# Designing a minibinder for a bacterial luciferase domain-containing protein

Our target is a luciferase domain-containing protein from bacteria.

Target sequence: MTTRVDIPERSGERPSTGRPVHSQLDQNAPVEFHRELWRRMRALEGVTPGRSHVSLPQSLALHLGTEYASGPDSAYFAGTEFAHLHSANDGSLHVMLPPADAAEAIAKGWAEPHPMVAPGFLPPTAVMLYGPRDDDELAVVWRLIERSYAFARGELA

Starting binder: GDDDEDDERLIELFLEAAEKVAELLREEFDVKDIRVEEEPNEIIIRLEFSEDNPNPPEAMDSIRQYLRIAVRKHPDFRVVEDPKDGRFRIERR

Computed backbone of the complex, before any changes:
């Protein structure tokens, strides 16, 4: 088993993203993939869907039950929140990934650092994942979400 | 006491965090002025936007998000918005 996720390069140019509201501005996930991501995310064992502690009120956040949340502090945005999915018009996510996975996702064009990483308020585990545009991309993005979930559970730390 | 010294260090940390967030927002928005003020038990962030951009929802949402991230490990503190003044406070619960 590798200590780093094995993913292909994302095709095409890196999406444009906005600041200071960190949002994906183009190449947005079609609504069917946004819906499918949320369906899978909320079905993860030990997860409570809810509002984000740190994102916009419309974001769909995953909080891990305390008995499952055995990851390091760097696996959480706040409390046990390890991931949130932005609204359908954005379609991107913020997730916490193990450092090697975060670096790989960024290098392969799937992710970029959260804006609060550079000033030191979030660890380098915090990334935006770009929303998937098709079934192949959905599989990659979902694999990365599963890595974030395992990280939050302490299975990769 | 030790609790008082820990609180002083947390207030200084949050002041530094608020100032960094303010600097980030000046670079990303057309914000006329952002001031960060330390009070005995709270930090106040006051915003003044350009005439073209009074009370922009995006800037307020971003400041709220970034301040919540800045205090995320300190549940004894909360970010409170005062909408009538365009300001935020980081204060003990």
């Amino acid at each position: 088993m590798t200590t780093r996720v094995d993913i292909p390069e994302r095709s095409g140019e890196r999406p444009s993203t906005g600041r200071p509201v960190h949002s994906q501005l183009d190449q947005n996930a079609p609504v069917e993939f946004h819906r499918e991501l949320w369906r899978r995310m909320r079905a993860l064992e030990g997860v409570t869907p809810g509002r984000s502690h740190v994102s916009l009120p419309q974001s769909l956040a995953l909080h891990l039950g305390t008995e499952y949340a055995s990851g390091p502090d760097s696996a959480y945005f706040a409390g046990t929140e390890f991931a949130h999915l932005h609204s359908a018009n954005d379609g991107s996510l913020h997730v916490m990934l193990p450092p090697a996975d975060a670096a790989e996702a960024i290098a392969k064009g799937w992710a970029e650092p959260h804006p609060m990483v550079a000033p030191g308020f979030l660890p380098p585990t915090a990334v935006m994942l770009y929303g998937p545009r098709d079934d192949d991309e959905l599989a990659v993005v979902w694999r990365l979400i599963e890595r974030s979930y395992a990280f939050a559970r302490g299975e990769l730390a | 006491g030790d609790d008082d010294e820990d609180d002083e260090r947390l207030i200084e940390l949050f002041l530094e965090a608020a100032e960094k967030v303010a600097e980030l927002l000046r670079e990303e928005f057309d914000v006329k002025d952002i001031r960060v003020e330390e009070e005995p038990n709270e930090i106040i962030i006051r915003l003044e936007f350009s005439e073209d951009n009074p009370n922009p929802p995006e800037a307020m949402d971003s400041i709220r998000q970034y301040l919540r991230i800045a205090v995320r490990k300190h549940p004894d503190f909360r970010v409170v918005e005062d909408p009538k003044d365009g300001r935020f406070r980081i204060e003990r619960r």

Every structure and binding outcome we discuss is a computational prediction, not a measurement.

## 1. F29L+Q65H+Y66V+I69V

In the starting design, our baseline, F29 rests on the target's P20, Q65 on its S55 and L56, and I69 on its V54, M116 and L122. Binder Y66 contacts target P20 and M116 and hydrogen-bonds to the P20 backbone. Per the model, this mutant probably impairs recognition severely. No reliable pose emerges. Shrinking several hydrophobic side chains may hollow out the interface, but we cannot blame any one.

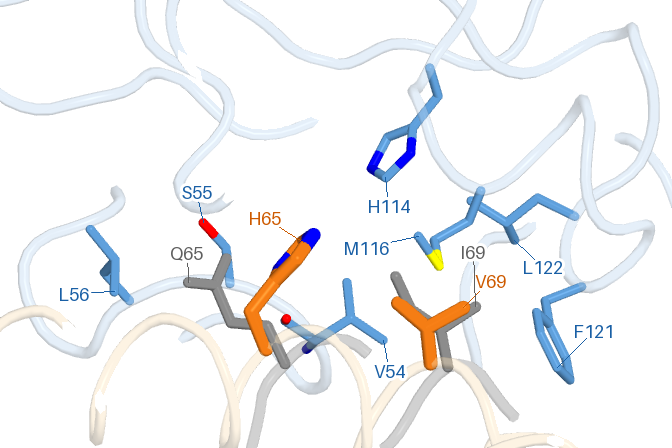
I69V+Q65H near target V54, S55, L56 and M116, with old side chains in gray, new ones in orange and target residues in blue. Throughout, dashed lines are the polar contacts of just the one model drawn; a bond that most other predictions lack is treated as absent in the text.

## 2. A17E+E28L+Y66E+R72Y

Alongside Y66, we change A17, which touches target F121, and E28, which touches target R19 and P20. Binder R72 hydrogen-bonds to the target backbone at Y76, F77 and F121 and leans on L122. The binder is now predicted to bind far less readily and has no dependable placement. Plausibly, tyrosine cannot reproduce arginine's bonds, and glutamate is unwelcome beside F121.

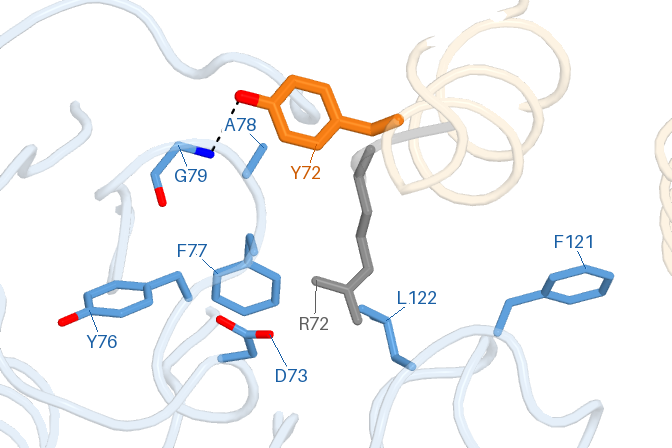
R72Y with target Y76, F77, F121 and L122.

## 3. E28D+D61E

Binder E28, in the first helix, meets target R19 and P20; D61, in the second, meets target L56. With both mutations in place, predicted binding is about the same, so we keep the baseline. D28 reaches only P20, while E61 still meets L56. Exact length seems unimportant for these acids.

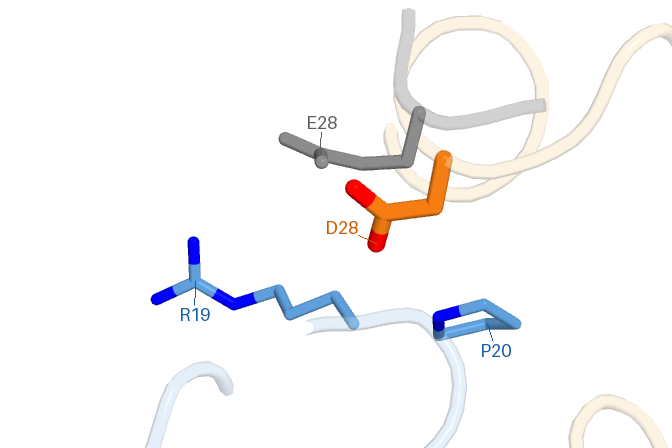
E28D beside target R19 and P20.

## 4. F29Q+Y66M

Both binder aromatics lie against target P20, and Y66 also touches M116. According to the structural model, the pair of mutations leaves binding essentially unaffected, and the baseline stands. Q29 makes no lasting contact, and M66 retains only M116. Apparently both rings, and the tyrosine's hydrogen bond, are dispensable.

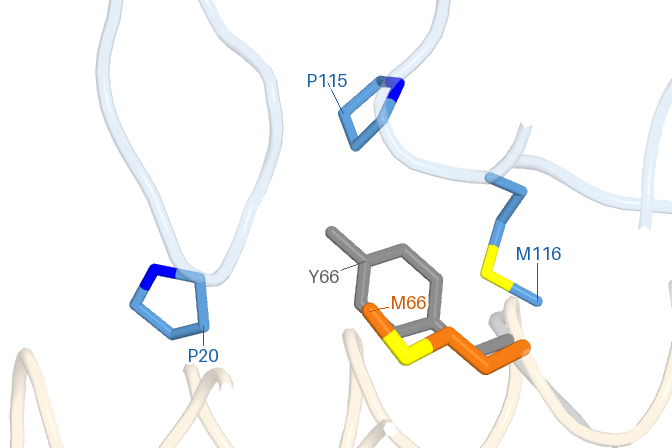
Y66M with target P20, P115 and M116.

## 5. K73Y

The binder's loop residue K73 only grazes the target's D73 and Y76. For tyrosine, we compute weaker binding. It grazes the same residues, but neighboring binder R72 loses its hydrogen bond to the target's Y76 backbone. The cost may be that disturbance, or the removal of a positive charge near an aspartate.

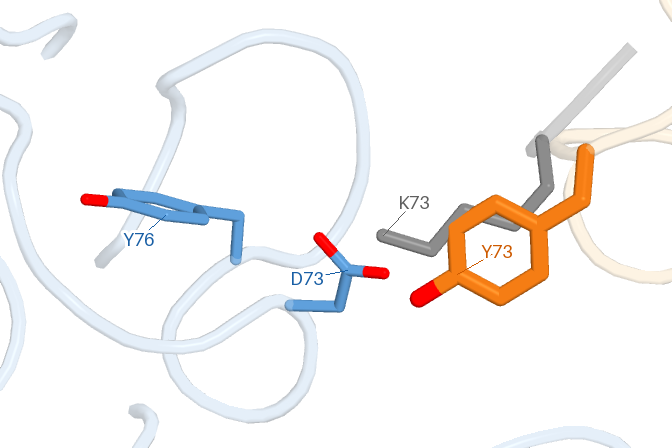
K73Y beside target D73 and Y76.

## 6. E58R+D61E+Y66I+R72Y

On the binder's second helix, E58 touches target V21, D61 touches L56, and Y66 touches P20 and M116; just beyond, R72 bonds to the target's backbone. Predicted affinity is compromised, and no trustworthy pose appears. D61E was tolerated in mutant 3, so suspicion falls on the others, including the recurring R72Y.

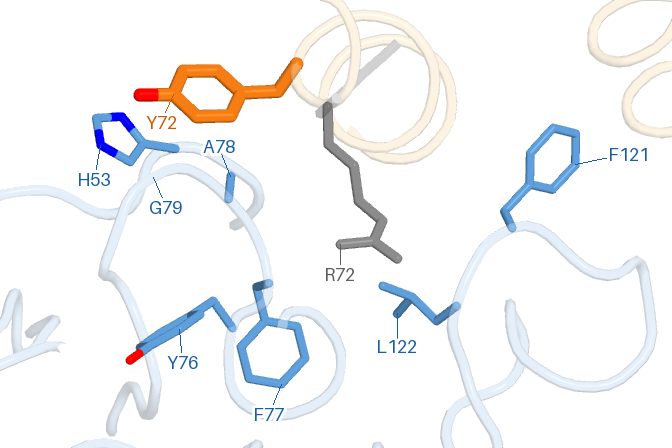
R72Y among target H53, Y76, F77 and F121.

## 7. R68Q

Binder R68, on the second helix, brushes target H53 and S55. Per the model, glutamine probably leaves recognition intact, and we stay with the baseline. Q68 brushes target H53 and V54, suggesting that this marginal position does not need its charge.

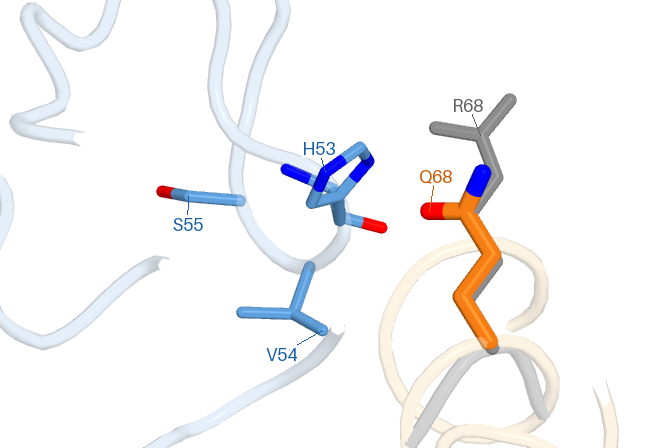
R68Q near target H53, V54 and S55.

## 8. E28W+P75L

Binder E28 lies against target R19 and P20, while the loop residue P75 has no consistent partner. The binder is now expected to bind more readily, and this mutant becomes our baseline. W28 sits on target P20, L75 reaches target H53 and A78, and binder L24 gains target P119. Added hydrophobic contact is the likely reason, though this mutant cannot divide the credit.

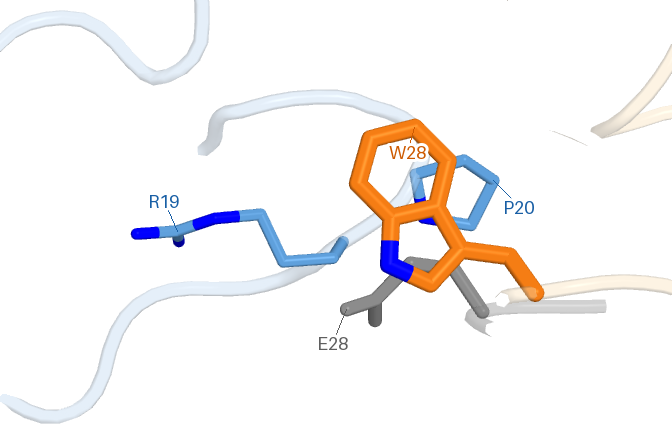
E28W beside target R19 and P20.

## 9. D61L+Q65W+R68F+L75T

Binder D61 contacts target L56, Q65 contacts S55, R68 skims H53 through S55, and L75 contacts H53 and A78. With these mutations in place, predicted binding is weaker than the baseline's. L61 keeps target L56, W65 meets V54 and S55, and F68 skims H53. But T75 disengages, and binder R72 loses its bond to target Y76. Those losses may outweigh anything the added bulk offers.

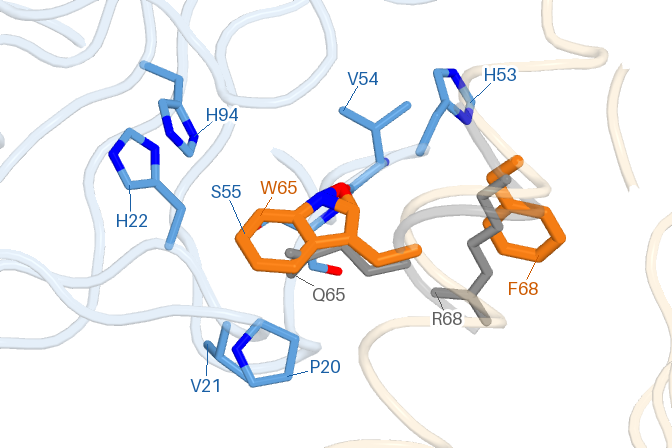
Q65W+R68F near target V21, H53, V54 and S55.

## 10. L24H+S62H+Y66L+R72K

Binder L24 touches target P119, S62 touches P20, Y66 spans P20 and M116, and R72 holds the target's backbone. According to the structural model, these mutations sharply decrease binding, leaving no credible pose. Lysine keeps the charge but lacks arginine's broad fan of hydrogen-bond donors. That could matter, as could crowding from the histidines.

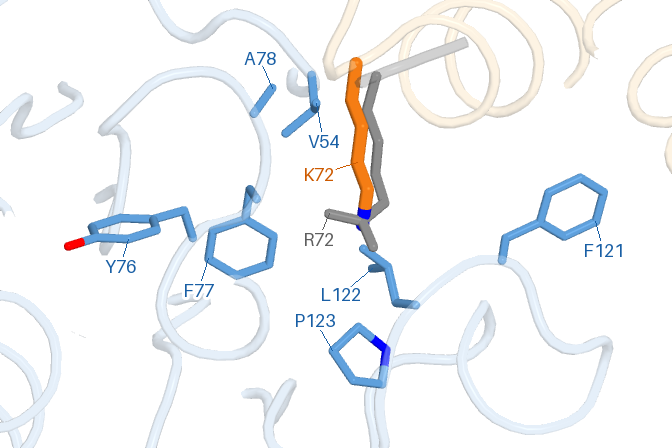
R72K with target Y76, F77, F121 and L122.

## 11. R68G+L75P+G86H+E91R

Of these binder residues, only L75 is firmly engaged, with target H53 and A78; R68 is marginal, and G86 and E91 have no steady partners. We compute weaker binding. None of the new residues holds a contact. Binder Q65 gains a hydrogen bond to the target's L56 backbone, but S62 leaves target P20 and R72 loses its Y76 bond. Removing the leucine may contribute, and glycine may loosen the helix.

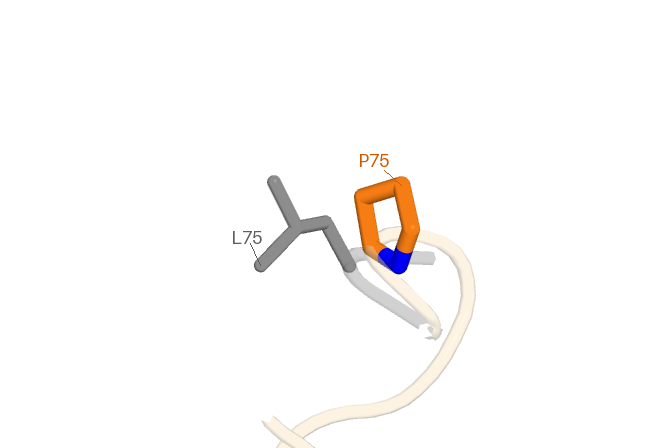
L75P, with the old binder laid onto the new pose and no target residue close enough to draw.

## 12. A17V+D61S+R68K+R72Y

Binder A17 meets target F121, D61 meets L56, R68 skims the H53 loop, and R72 bonds to the backbone of Y76, F77 and F121. Predicted affinity is heavily compromised. V17 keeps F121, while S61 and K68 make only glancing contact. Y72 lies on target H53 and A78 without arginine's bonds, and binder L24 and L75 lose target P119 and H53. Binder K73 gains hydrogen bonds and a salt bridge to target D73, yet these apparently cannot compensate.

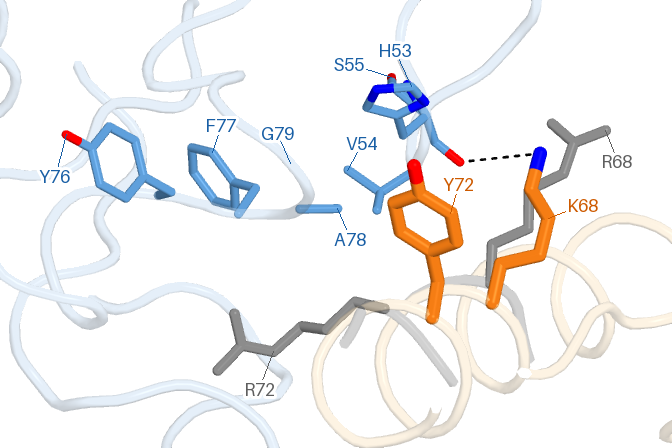
R72Y+R68K near target H53, Y76, F77 and A78.

## 13. Q65M+I69A

Binder Q65 touches target S55, and one helical turn later I69 nestles among target V54, M116 and L122. Per the model, this mutant probably impairs recognition. M65 spreads over target V21, V54, S55 and L56, but A69 keeps only M116. A gap left in that hydrophobic patch is the likelier cause.

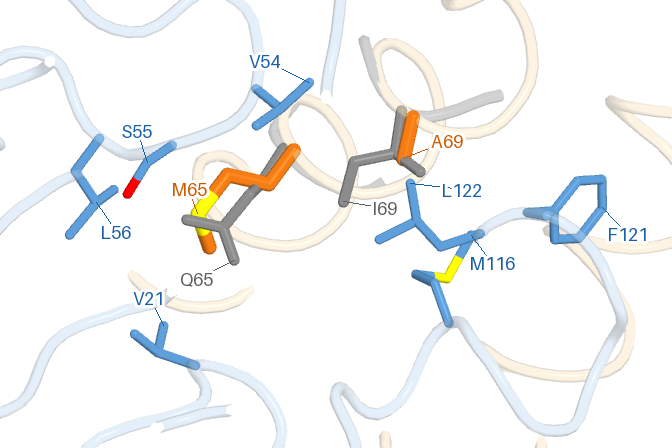
Q65M+I69A with target V21, V54, L56, M116 and L122.

## 14. Q65V

Now binder Q65, resting on target S55, changes alone. The binder is predicted to bind more readily, and we carry V65 forward. Valine touches both S55 and L56, and binder Y66 regains close contact with target P20. A compact nonpolar side chain seems to suit the target's leucine and may let the helix settle.

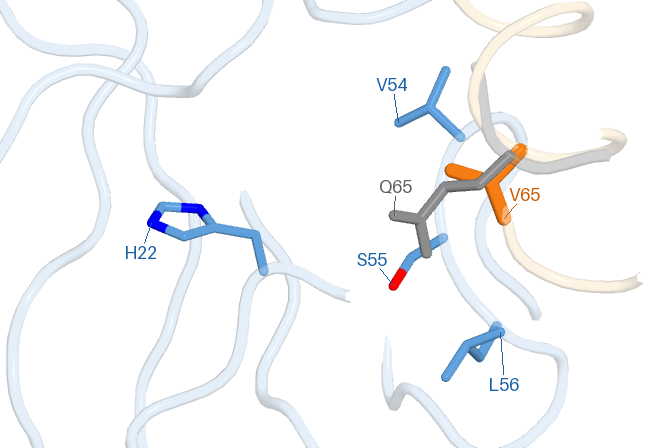
Q65V beside target V54, S55 and L56.

## 15. L75E

Binder L75 lies against target H53 and A78. With glutamate in its place, predicted binding is weaker than the baseline's. E75 finds no stable partner, and binder L24 loses target P119. This isolated mutation supports a role for leucine's nonpolar contact, which threonine and proline also fail to make.

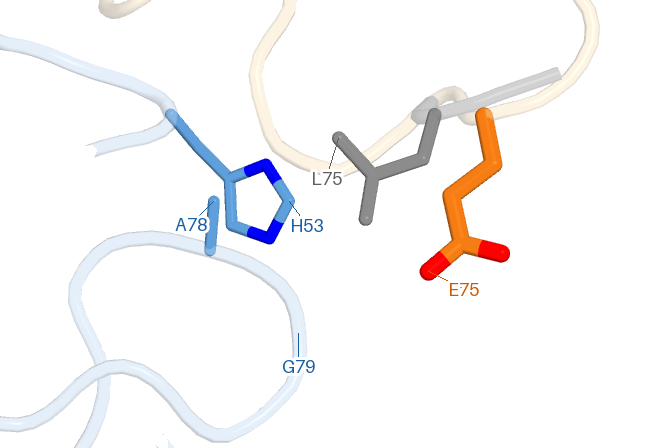
L75E near target H53, A78 and G79.

## 16. I45V+N53E+I63L+Y66D

Binder I45, N53 and I63, in a strand, a loop and the second helix, have no regular target partners. Y66 contacts target P20 and M116 and bonds to the P20 backbone. According to the structural model, these mutations increase binding, and we keep them all. D66 retains only M116, and the other new residues stay unengaged. Binder L24 gains target M116 and R72 lies against target F77, while W28 loses target P115. The contacts do not clearly explain the gain, and no single mutation can claim it.

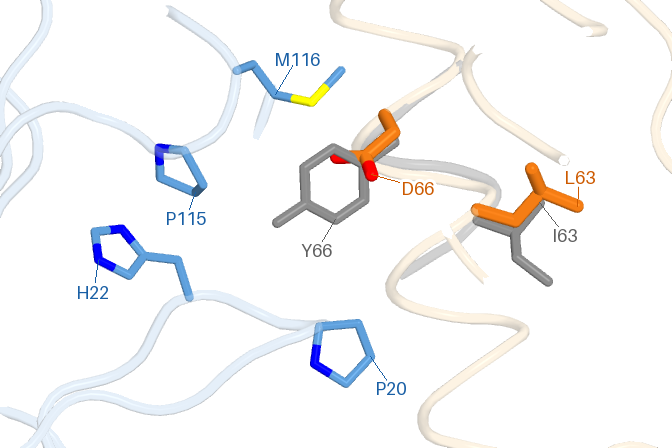
Y66D+I63L near target P20, P115 and M116.

## What this target wants

The best design overall is mutant 16, which carries E28W+I45V+N53E+I63L+Q65V+Y66D+P75L. It has a confidently modelled interface and is predicted to bind far better than the start.

Final binder: GDDDEDDERLIELFLEAAEKVAELLREWFDVKDIRVEEEPNEIIVRLEFSEDEPNPPEAMDSLRVDLRIAVRKHLDFRVVEDPKDGRFRIERR

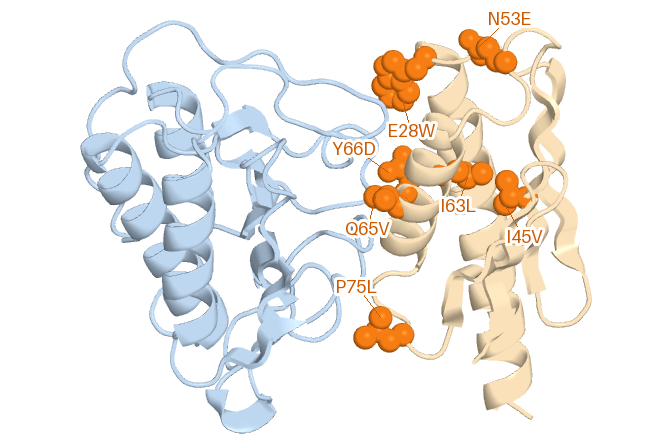
The final complex, with the target pale blue, the binder pale orange and side chains that differ from the start as orange spheres.

The predictions favor a largely nonpolar face laid across the target's loops, anchored by binder R72 bonding to the backbone of target Y76, F77 and F121. Every mutant replacing that arginine fares worse, although it never changes alone. So do those in which it loses the Y76 bond.

They also favor a substantial hydrophobic residue at binder position 69, against target V54, M116, F121 and L122; compact valine at 65, against S55 and L56; and leucine at 75, against H53. Binder A17, K20, V21 and A70 surround target F121, L24 covers target M116 and P119, and W28 lies on target R19 and P20, though their individual contributions remain untested.

Binder positions 29 and 66 need not be aromatic, and 68 need not be charged. The predictions argue against glutamate at 75, tyrosine at 73 and, less directly, shrinking I69 or giving up R72 for contacts elsewhere.